A lone tryptophan, set on a helix among lysines and arginines, marked the binding site on the target, 50S ribosomal protein L22 from a Candidatus Bathyarchaeota archaeon.

The target sequence was: MSMVELDASKLSGDALKELREFLEKKIGGVKESSGRITVENVSSTKLRKAARWFLSKKGLSKEYRVLSDNKKLVIKKRKK

The 81-residue minibinder began as: SKFARYAEIDYQEDPELNEAMMWITVSSKRIARELIRRFRNEFGSRMTINAFDDDDEEGSMVINLIFSRSDADRVMSIINQ

Predicted starting complex, target first:
């Protein structure tokens, strides 16, 4: 049984809500508290790919990227 | 291939939506802009294209594409020209 964290606290409240809903529809087992998303029964690779897909669909991929550090995922703003 | 020597590709599919997403990191901005032009010419509004500078490698661009899985062979054909 695997549980993966995704820190999405850098997203606006609206984008965070949409991300949570997207992940629930695509994977399920989603909980969120204070911008930290936890997803059950998923690999970090699958969750990273889903988060990247979300950013692309919402036109946010120019502003944000998904990083993986020690099996924690983080959505960060891109450098300028 | 003219373009393939400059490009690294990450590819994934969503079978439920019949969509594919590709991330292309291109080590030359000139080559990246030419690829973008060809994708726009071939697919128009059927393809979502996002392009931006790479955070980690100066001089490189990232091209993010979303397209129908049925277009995947044509997308690869353009990259391999």
């Amino acid at each position: 049984m695997s549980m993966v964290e995704l820190d999405a606290s850098k997203l606006s409240g609206d984008a965070l809500k949409e991300l949570r809903e997207f992940l629930e529809k695509k994977i399920g087992g989603v909980k969120e508290s204070s911008g930290r998303i936890t997803v059950e029964n998923v690999s970090s690779t699958k969750l990273r790919k889903a988060a990247r897909w979300f950013l692309s669909k919402k036109g946010l991929s120019k502003e944000y990227r998904v990083l993986s550090d020690n099996k924690k995922l983080v959505i960060k703003k891109r450098k300028k | 291939s003219k373009f393939a020597r400059y490009a690294e590709i990450d590819y994934q599919e969503d079978p439920e939506l019949n969509e594919a997403m590709m991330w292309i990191t291109v080590s030359s901005k000139r080559i990246a802009r030419e690829l973008i032009r060809r994708f726009r010419n071939e697919f128009g509004s059927r393809m979502t294209i996002n392009a931006f500078d790479d955070d980690d490698e100066e001089g490189s661009m990232v091209i993010n594409l979303i397209f129908s899985r049925s277009d995947a062979d044509r997308v690869m054909s353009i990259i391999n020209q």

Every structure and binding effect described here was predicted by computation, not measured.

Initially, the binder's Gln12, Asp14, Glu19 and Met21 surrounded that tryptophan, Trp53, while its Asp55 and Asp56 reached from a loop to target Arg65. Each design introduced changes into the running best binder.

The variant changing tryptophan 23 to tyrosine and isoleucine 66 to methionine showed greatly improved predicted binding and became the running best. On the second strand, Tyr23 kept the packing against target Arg52 and Ser61 and added a hydrogen bond to the Arg52 backbone. On the fourth, Met66 lay against target Ser56 and Lys57, as isoleucine had. The new bond may have helped, but neither change was tested alone.

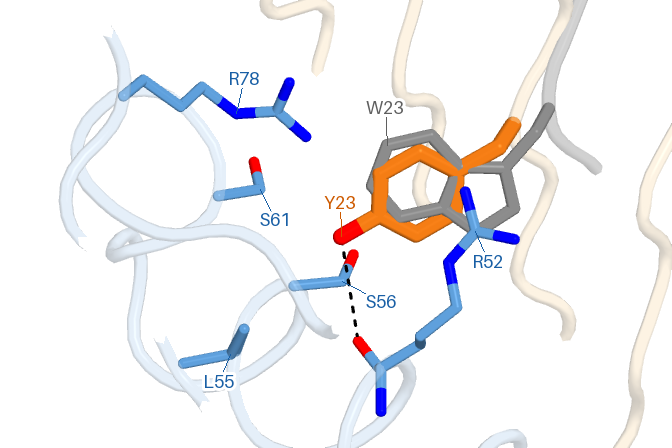
Tryptophan 23 (gray) to tyrosine (orange), with target residues including Arg52 and Ser61 in blue. The close-ups each come from a single predicted structure, whose polar contacts are dashed; the text goes by what most predictions agree on, which may be fewer bonds.

Predicted binding strength for aspartate 14 to leucine, leucine 17 to phenylalanine, asparagine 50 to glutamine and leucine 65 to tyrosine seemed far lower than for the running best. No reliable complex emerged. Binder Asp14 had touched target Trp53 and formed a salt bridge with Lys26, which leucine could not replace. That loss was a plausible cause, since the other three positions only grazed the target.

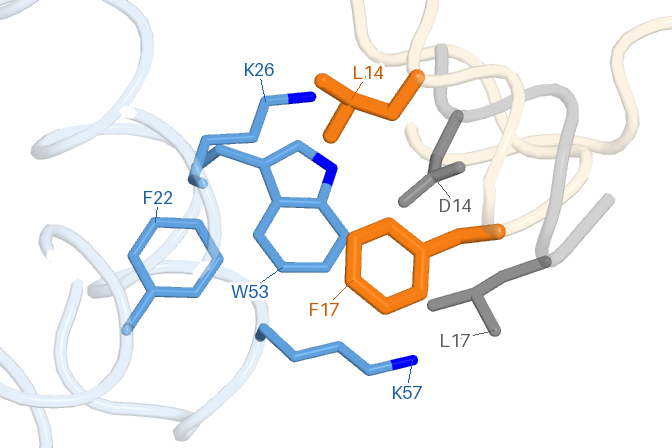
Aspartate 14 to leucine and leucine 17 to phenylalanine, near target Lys26, Trp53 and Lys57.

Should lysine 2 to leucine, glutamine 12 to phenylalanine, aspartate 14 to glutamate and phenylalanine 52 to glutamate be combined, recognition was expected to deteriorate sharply. The binder could not be placed confidently. Its Gln12 had hydrogen-bonded to the backbone of target Lys49, and its Phe52 had rested against target Ser61, Lys62 and Arg78. Losing either the amide or the ring may have mattered.

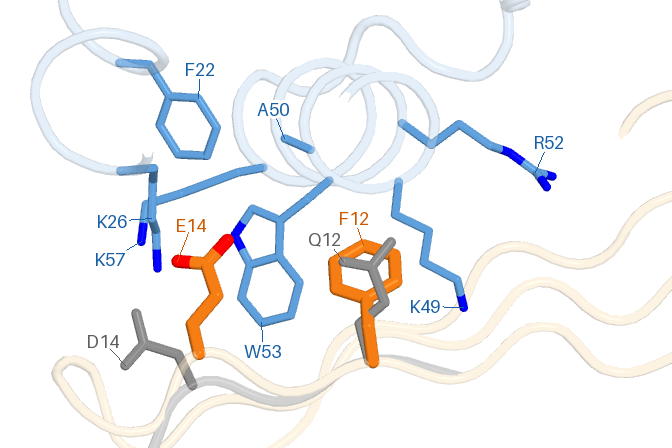
Glutamine 12 to phenylalanine and aspartate 14 to glutamate, overlaid on the earlier pose, near target Lys26, Lys49 and Trp53.

For glutamate 13 to proline, leucine 17 to phenylalanine, tyrosine 23 to isoleucine and phenylalanine 52 to valine, computed binding was much lower. The pose became uncertain. Smaller, branched side chains replaced the rings that had covered target Arg52, Ser61 and Lys62, and proline, lacking a backbone hydrogen-bond donor, may also have disturbed the first strand.

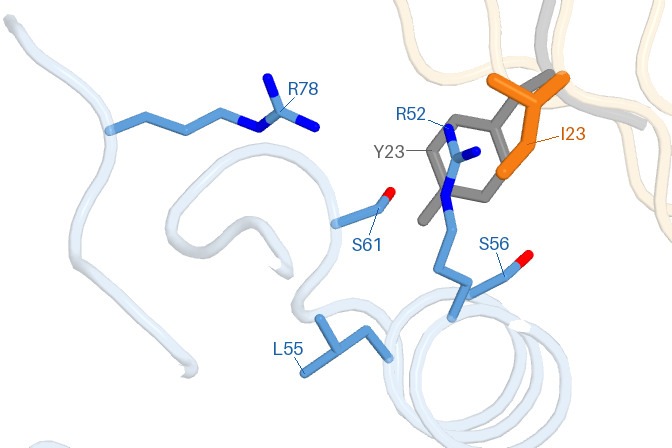
Tyrosine 23 to isoleucine, overlaid on the earlier pose, near target Arg52 and Ser61.

If glutamine 12 to tryptophan was the only change, binding was predicted to be far poorer. No dependable pose remained. From the first strand, glutamine had fitted against target Lys49 and Trp53 while bonding to the Lys49 backbone, and a bulky indole probably could not reproduce that fit.

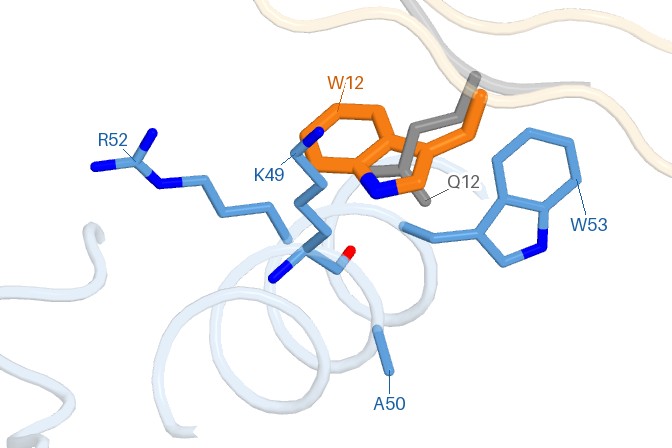
Glutamine 12 to tryptophan, near target Lys49 and Trp53.

With glutamate 13 to aspartate, tyrosine 23 to phenylalanine, phenylalanine 52 to glutamate and serine 68 to aspartate, the predicted binding outlook was strongly negative. The complex was unresolved. The binder had lost the Tyr23 hydroxyl, the likely partner of the target Arg52 backbone, and the Phe52 ring. Added negative charge apparently could not compensate, even beside target Lys62 and Arg78.

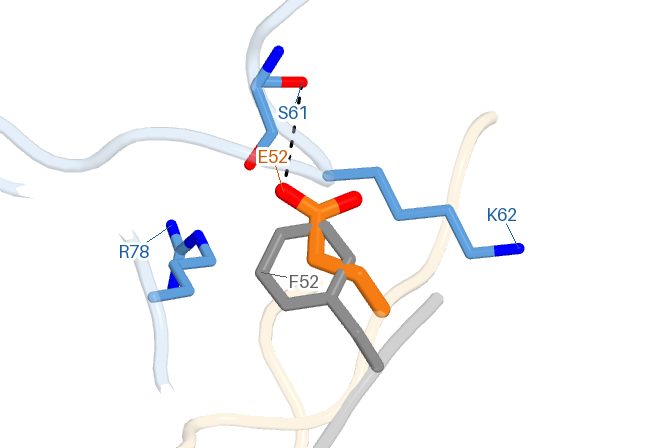
Phenylalanine 52 to glutamate, near target Ser61, Lys62 and Arg78.

The leucine 17 to glutamate variant showed improved modelled binding and was carried forward. In this loop, leucine had brushed target Lys57, whereas glutamate made no lasting contact. Elsewhere, binder Met21 gained packing against target Arg52. An acid may have suited the positively charged surroundings without needing a fixed partner.

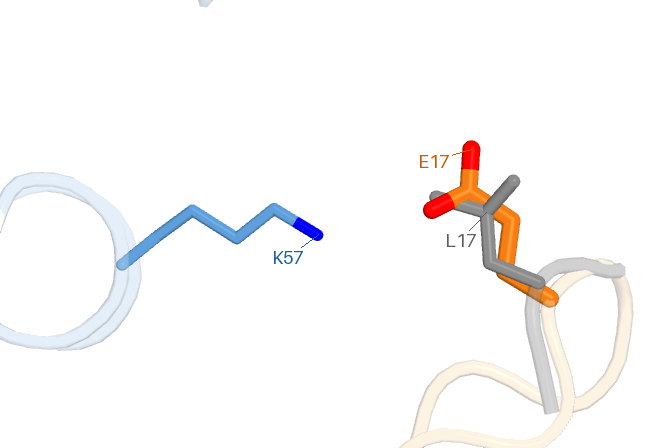
Leucine 17 to glutamate, near target Lys57.

Computed binding strength for aspartate 56 to glutamate seemed lower than for the running best. The longer loop side chain kept the salt bridge to target Arg65 and added packing against it, so the contacts did not explain the decline.

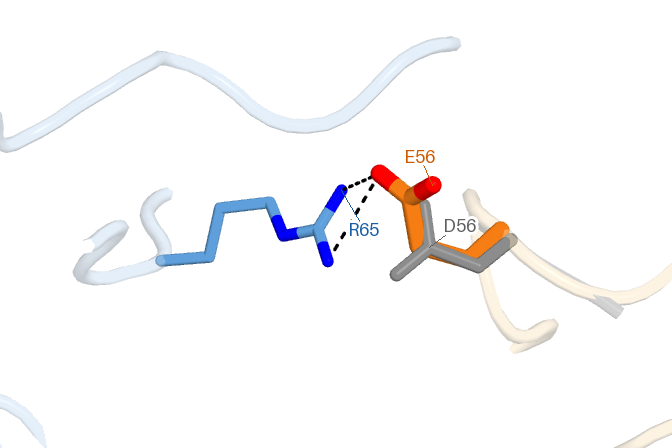
Aspartate 56 to glutamate, near target Arg65.

Should alanine 20 be changed to isoleucine, recognition was predicted to deteriorate. Both side chains only skimmed target Trp53 from the second strand. Binder Asp53 gained a salt bridge with target Lys80, but binder Tyr23 and Asn64 lost their packing on target Ser61, suggesting that the extra bulk shifted the interface.

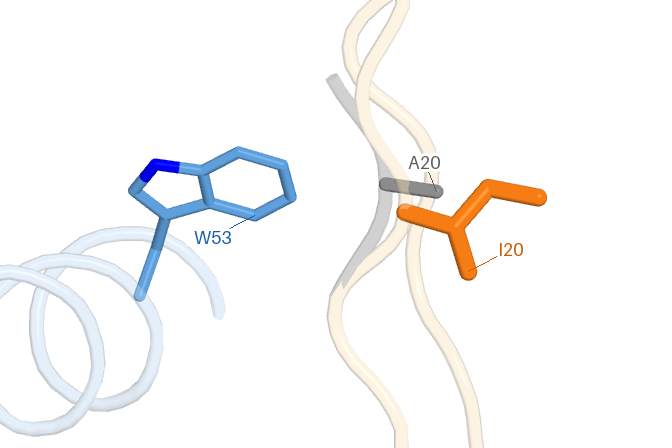
Alanine 20 to isoleucine, near target Trp53.

For serine 28 to aspartate and isoleucine 36 to valine, predicted binding was much lower. These positions, in a loop and the first helix respectively, had no stable target contact before or after. Binder Asn64 lost packing on target Ser61, which hardly explained so large a fall.

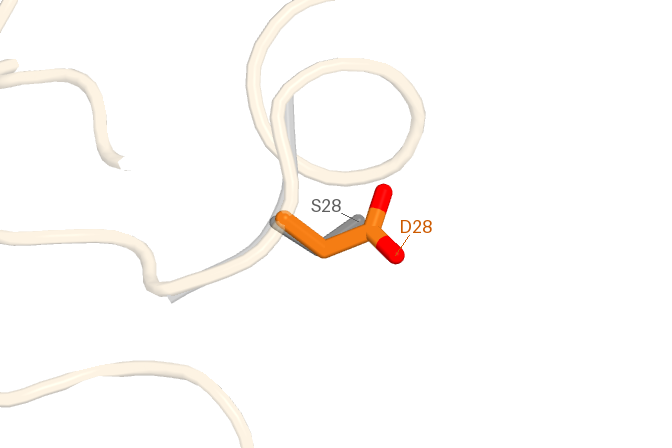
Serine 28 to aspartate, with no target residue near enough to show.

If glutamate 8 to tryptophan, glutamine 12 to tryptophan, alanine 20 to tyrosine and tyrosine 23 to glutamate were combined, binding was expected to be far poorer. No convincing pose appeared. The changes removed the acid bridging target Arg48 and Arg52 and the ring lying against Arg52, although tryptophan at binder position 12 had already been damaging alone.

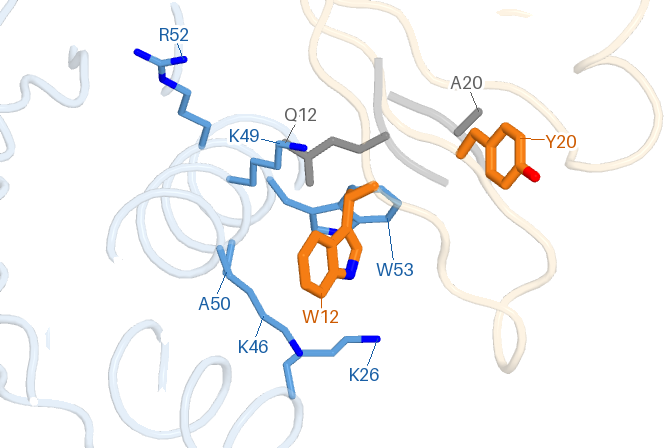
Glutamine 12 to tryptophan and alanine 20 to tyrosine, near target Lys49 and Trp53.

With glutamate 8 to alanine, glutamate 13 to aspartate, aspartate 55 to alanine and asparagine 64 to histidine, the computed binding outlook was strongly negative. The binder's placement was doubtful. Its Glu8 had paired with target Arg48 and Arg52, and its Asp55 with Arg65 and the Lys79 backbone, all polar contacts beyond alanine's methyl group. Histidine may also have upset the hydrogen bonds to target Ser56 and Ser61.

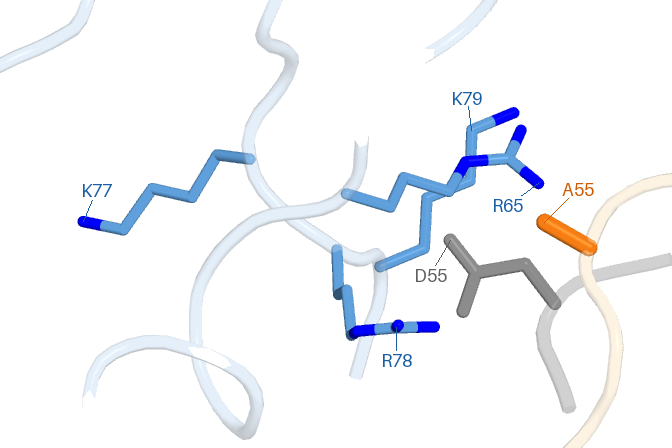
Aspartate 55 to alanine, near target Arg65, Arg78 and Lys79.

The variant changing tyrosine 11 to alanine, glutamate 19 to phenylalanine, phenylalanine 52 to tyrosine and aspartate 55 to tyrosine showed greatly reduced predicted binding. It lacked a trustworthy pose. Binder Glu19 and Asp55 had formed salt bridges with target Lys57 and Arg65 respectively, and neutral rings were probably poor substitutes.

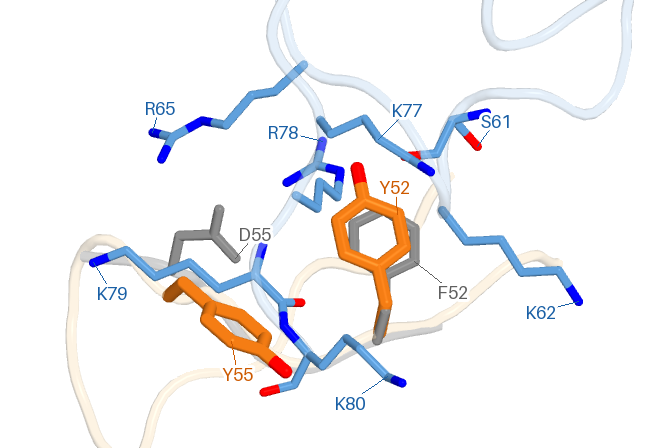
Aspartate 55 to tyrosine and phenylalanine 52 to tyrosine, overlaid on the earlier pose, near target Ser61, Arg65 and Arg78.

Modelled binding strength for serine 28 to aspartate with aspartate 56 to glutamate seemed far lower than for the running best. Binder Glu56 kept the bridge to target Arg65, while binder Tyr23 and Asn64 lost packing on target Ser61. Binder Asp28, without a steady contact, had now accompanied two large declines, suggesting an indirect cost.

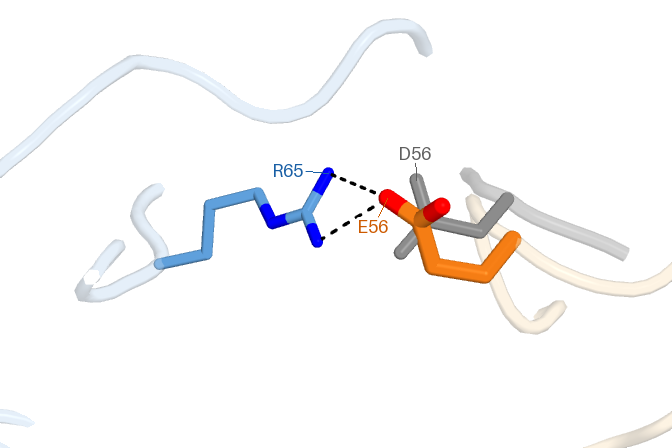
Aspartate 56 to glutamate, beside target Arg65.

Should arginine 33 to tyrosine accompany aspartate 56 to glutamate, recognition was expected to continue about unaltered, and the running best stood. Binder position 33, in the first helix, stayed out of the interface, and Glu56 again paired with and leaned on target Arg65. Nothing in these contacts explained why the earlier penalty for glutamate disappeared.

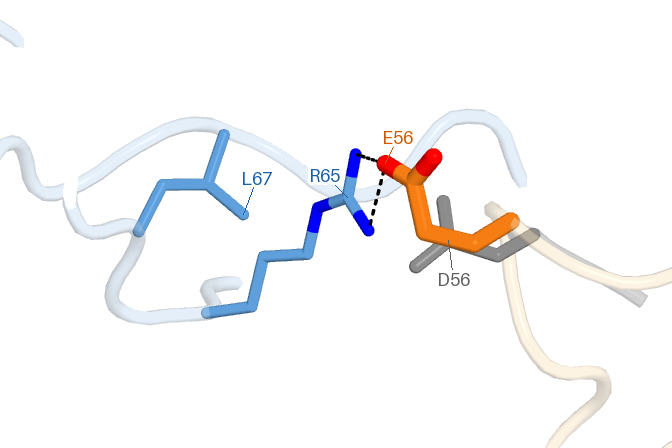
Aspartate 56 to glutamate, near target Arg65 and Leu67.

For isoleucine 36 to valine, aspartate 56 to glutamate, glutamate 58 to proline and asparagine 80 to alanine, predicted binding was higher, and all four changes were kept. Of these, only Glu56 engaged the target, still at Arg65. Target Arg78 gained a hydrogen bond from binder Tyr23 and a salt bridge from binder Asp55. The binder's Tyr23 and Asn64 lost packing on target Ser61, and Asn64 settled against target Ser56, so that loss was evidently not always harmful. Proline may have stiffened the acidic loop favorably, but no single change could be credited.

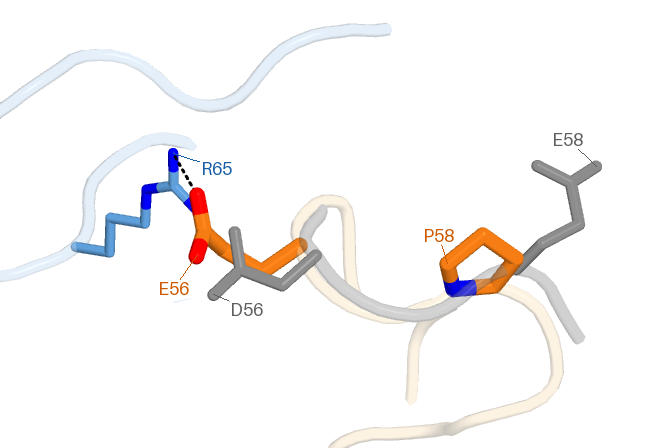
Aspartate 56 to glutamate and glutamate 58 to proline, near target Arg65.

If tyrosine 11 to phenylalanine, glutamine 12 to tyrosine, isoleucine 24 to alanine and phenylalanine 52 to tyrosine were combined, binding was predicted to be much poorer. Binder Tyr12 still lay against target Lys49 and Trp53 but lacked the backbone hydrogen bond, while binder Tyr52 traded packing on target Ser61 for a bond to its backbone. Binder Glu8 lost its bridge to target Arg52, and Asp10 switched its bridge from target Lys49 to Arg48. The result fitted the earlier trouble with rings at position 12, though trimming Ile24 might also have weakened the binder's fold.

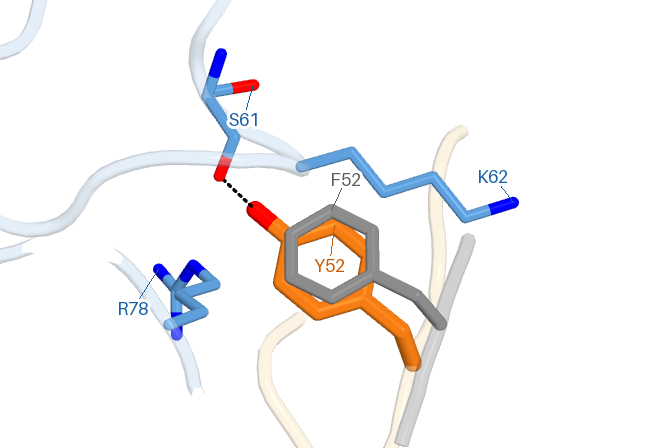
Phenylalanine 52 to tyrosine, near target Ser61, Lys62 and Arg78.

With glutamate 13 to glutamine and aspartate 55 to threonine, the modelled binding outlook was negative. Binder position 13 remained marginal to target Trp53. Thr55 retained the hydrogen bond to the target Lys79 backbone but, being neutral, forfeited salt bridges with Arg65 and Arg78, a likely cost. Binder Glu56 gained contacts with target Lys79, while binder Met66 lost its packing on target Ser56 and Lys57.

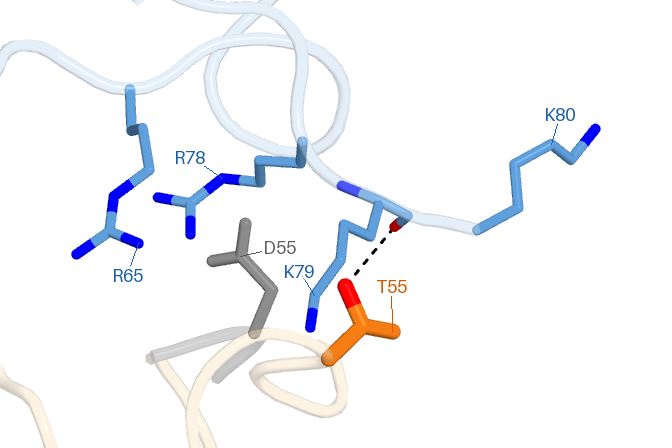
Aspartate 55 to threonine, near target Arg65, Arg78 and Lys79.

The overall best was the sixteenth design, which had acquired Glu17, Tyr23, Val36, Glu56, Pro58, Met66 and Ala80. It was predicted to bind far better than the start, through a confidently modelled interface.

Its sequence was: SKFARYAEIDYQEDPEENEAMMYITVSSKRIARELVRRFRNEFGSRMTINAFDDDEEPGSMVINLMFSRSDADRVMSIIAQ

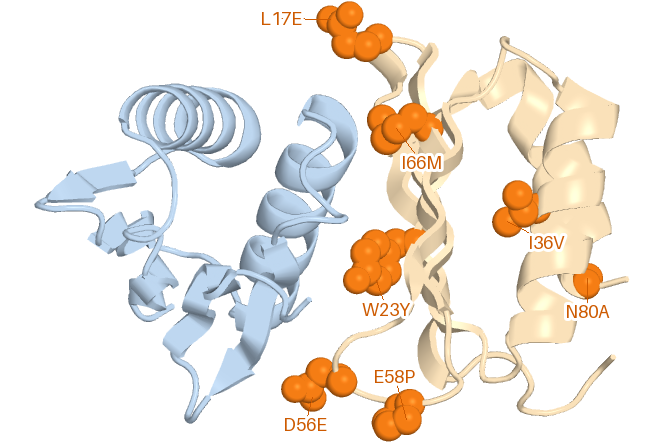
The final complex, with the target pale blue, the binder pale orange and the changed side chains as orange spheres.

The predictions favored a binder that met this basic surface with well-placed acids: Glu8 and Asp10 toward target Arg48, Lys49 and Arg52, Asp14 toward Lys26, Glu19 toward Lys57, and Asp54, Asp55 and Glu56 toward Arg65 and Arg78. Around target Trp53, they favored a slender, hydrogen-bonding glutamine at binder position 12, with flexible methionines at 21 and 66 in the best design. The binder's Tyr23 and Phe52 supplied rings against the long side chains of target Arg52, Lys62 and Arg78, and its Asn64 supplied an amide for target Ser56 and Ser61. At the rim, glutamate was preferred to leucine at binder position 17. The predictions argued against aromatic residues at 12 and added bulk at 20 and, less certainly because the changes came in groups, against aspartate at 28 or replacing the interface rings and neutralizing the salt-bridging acids.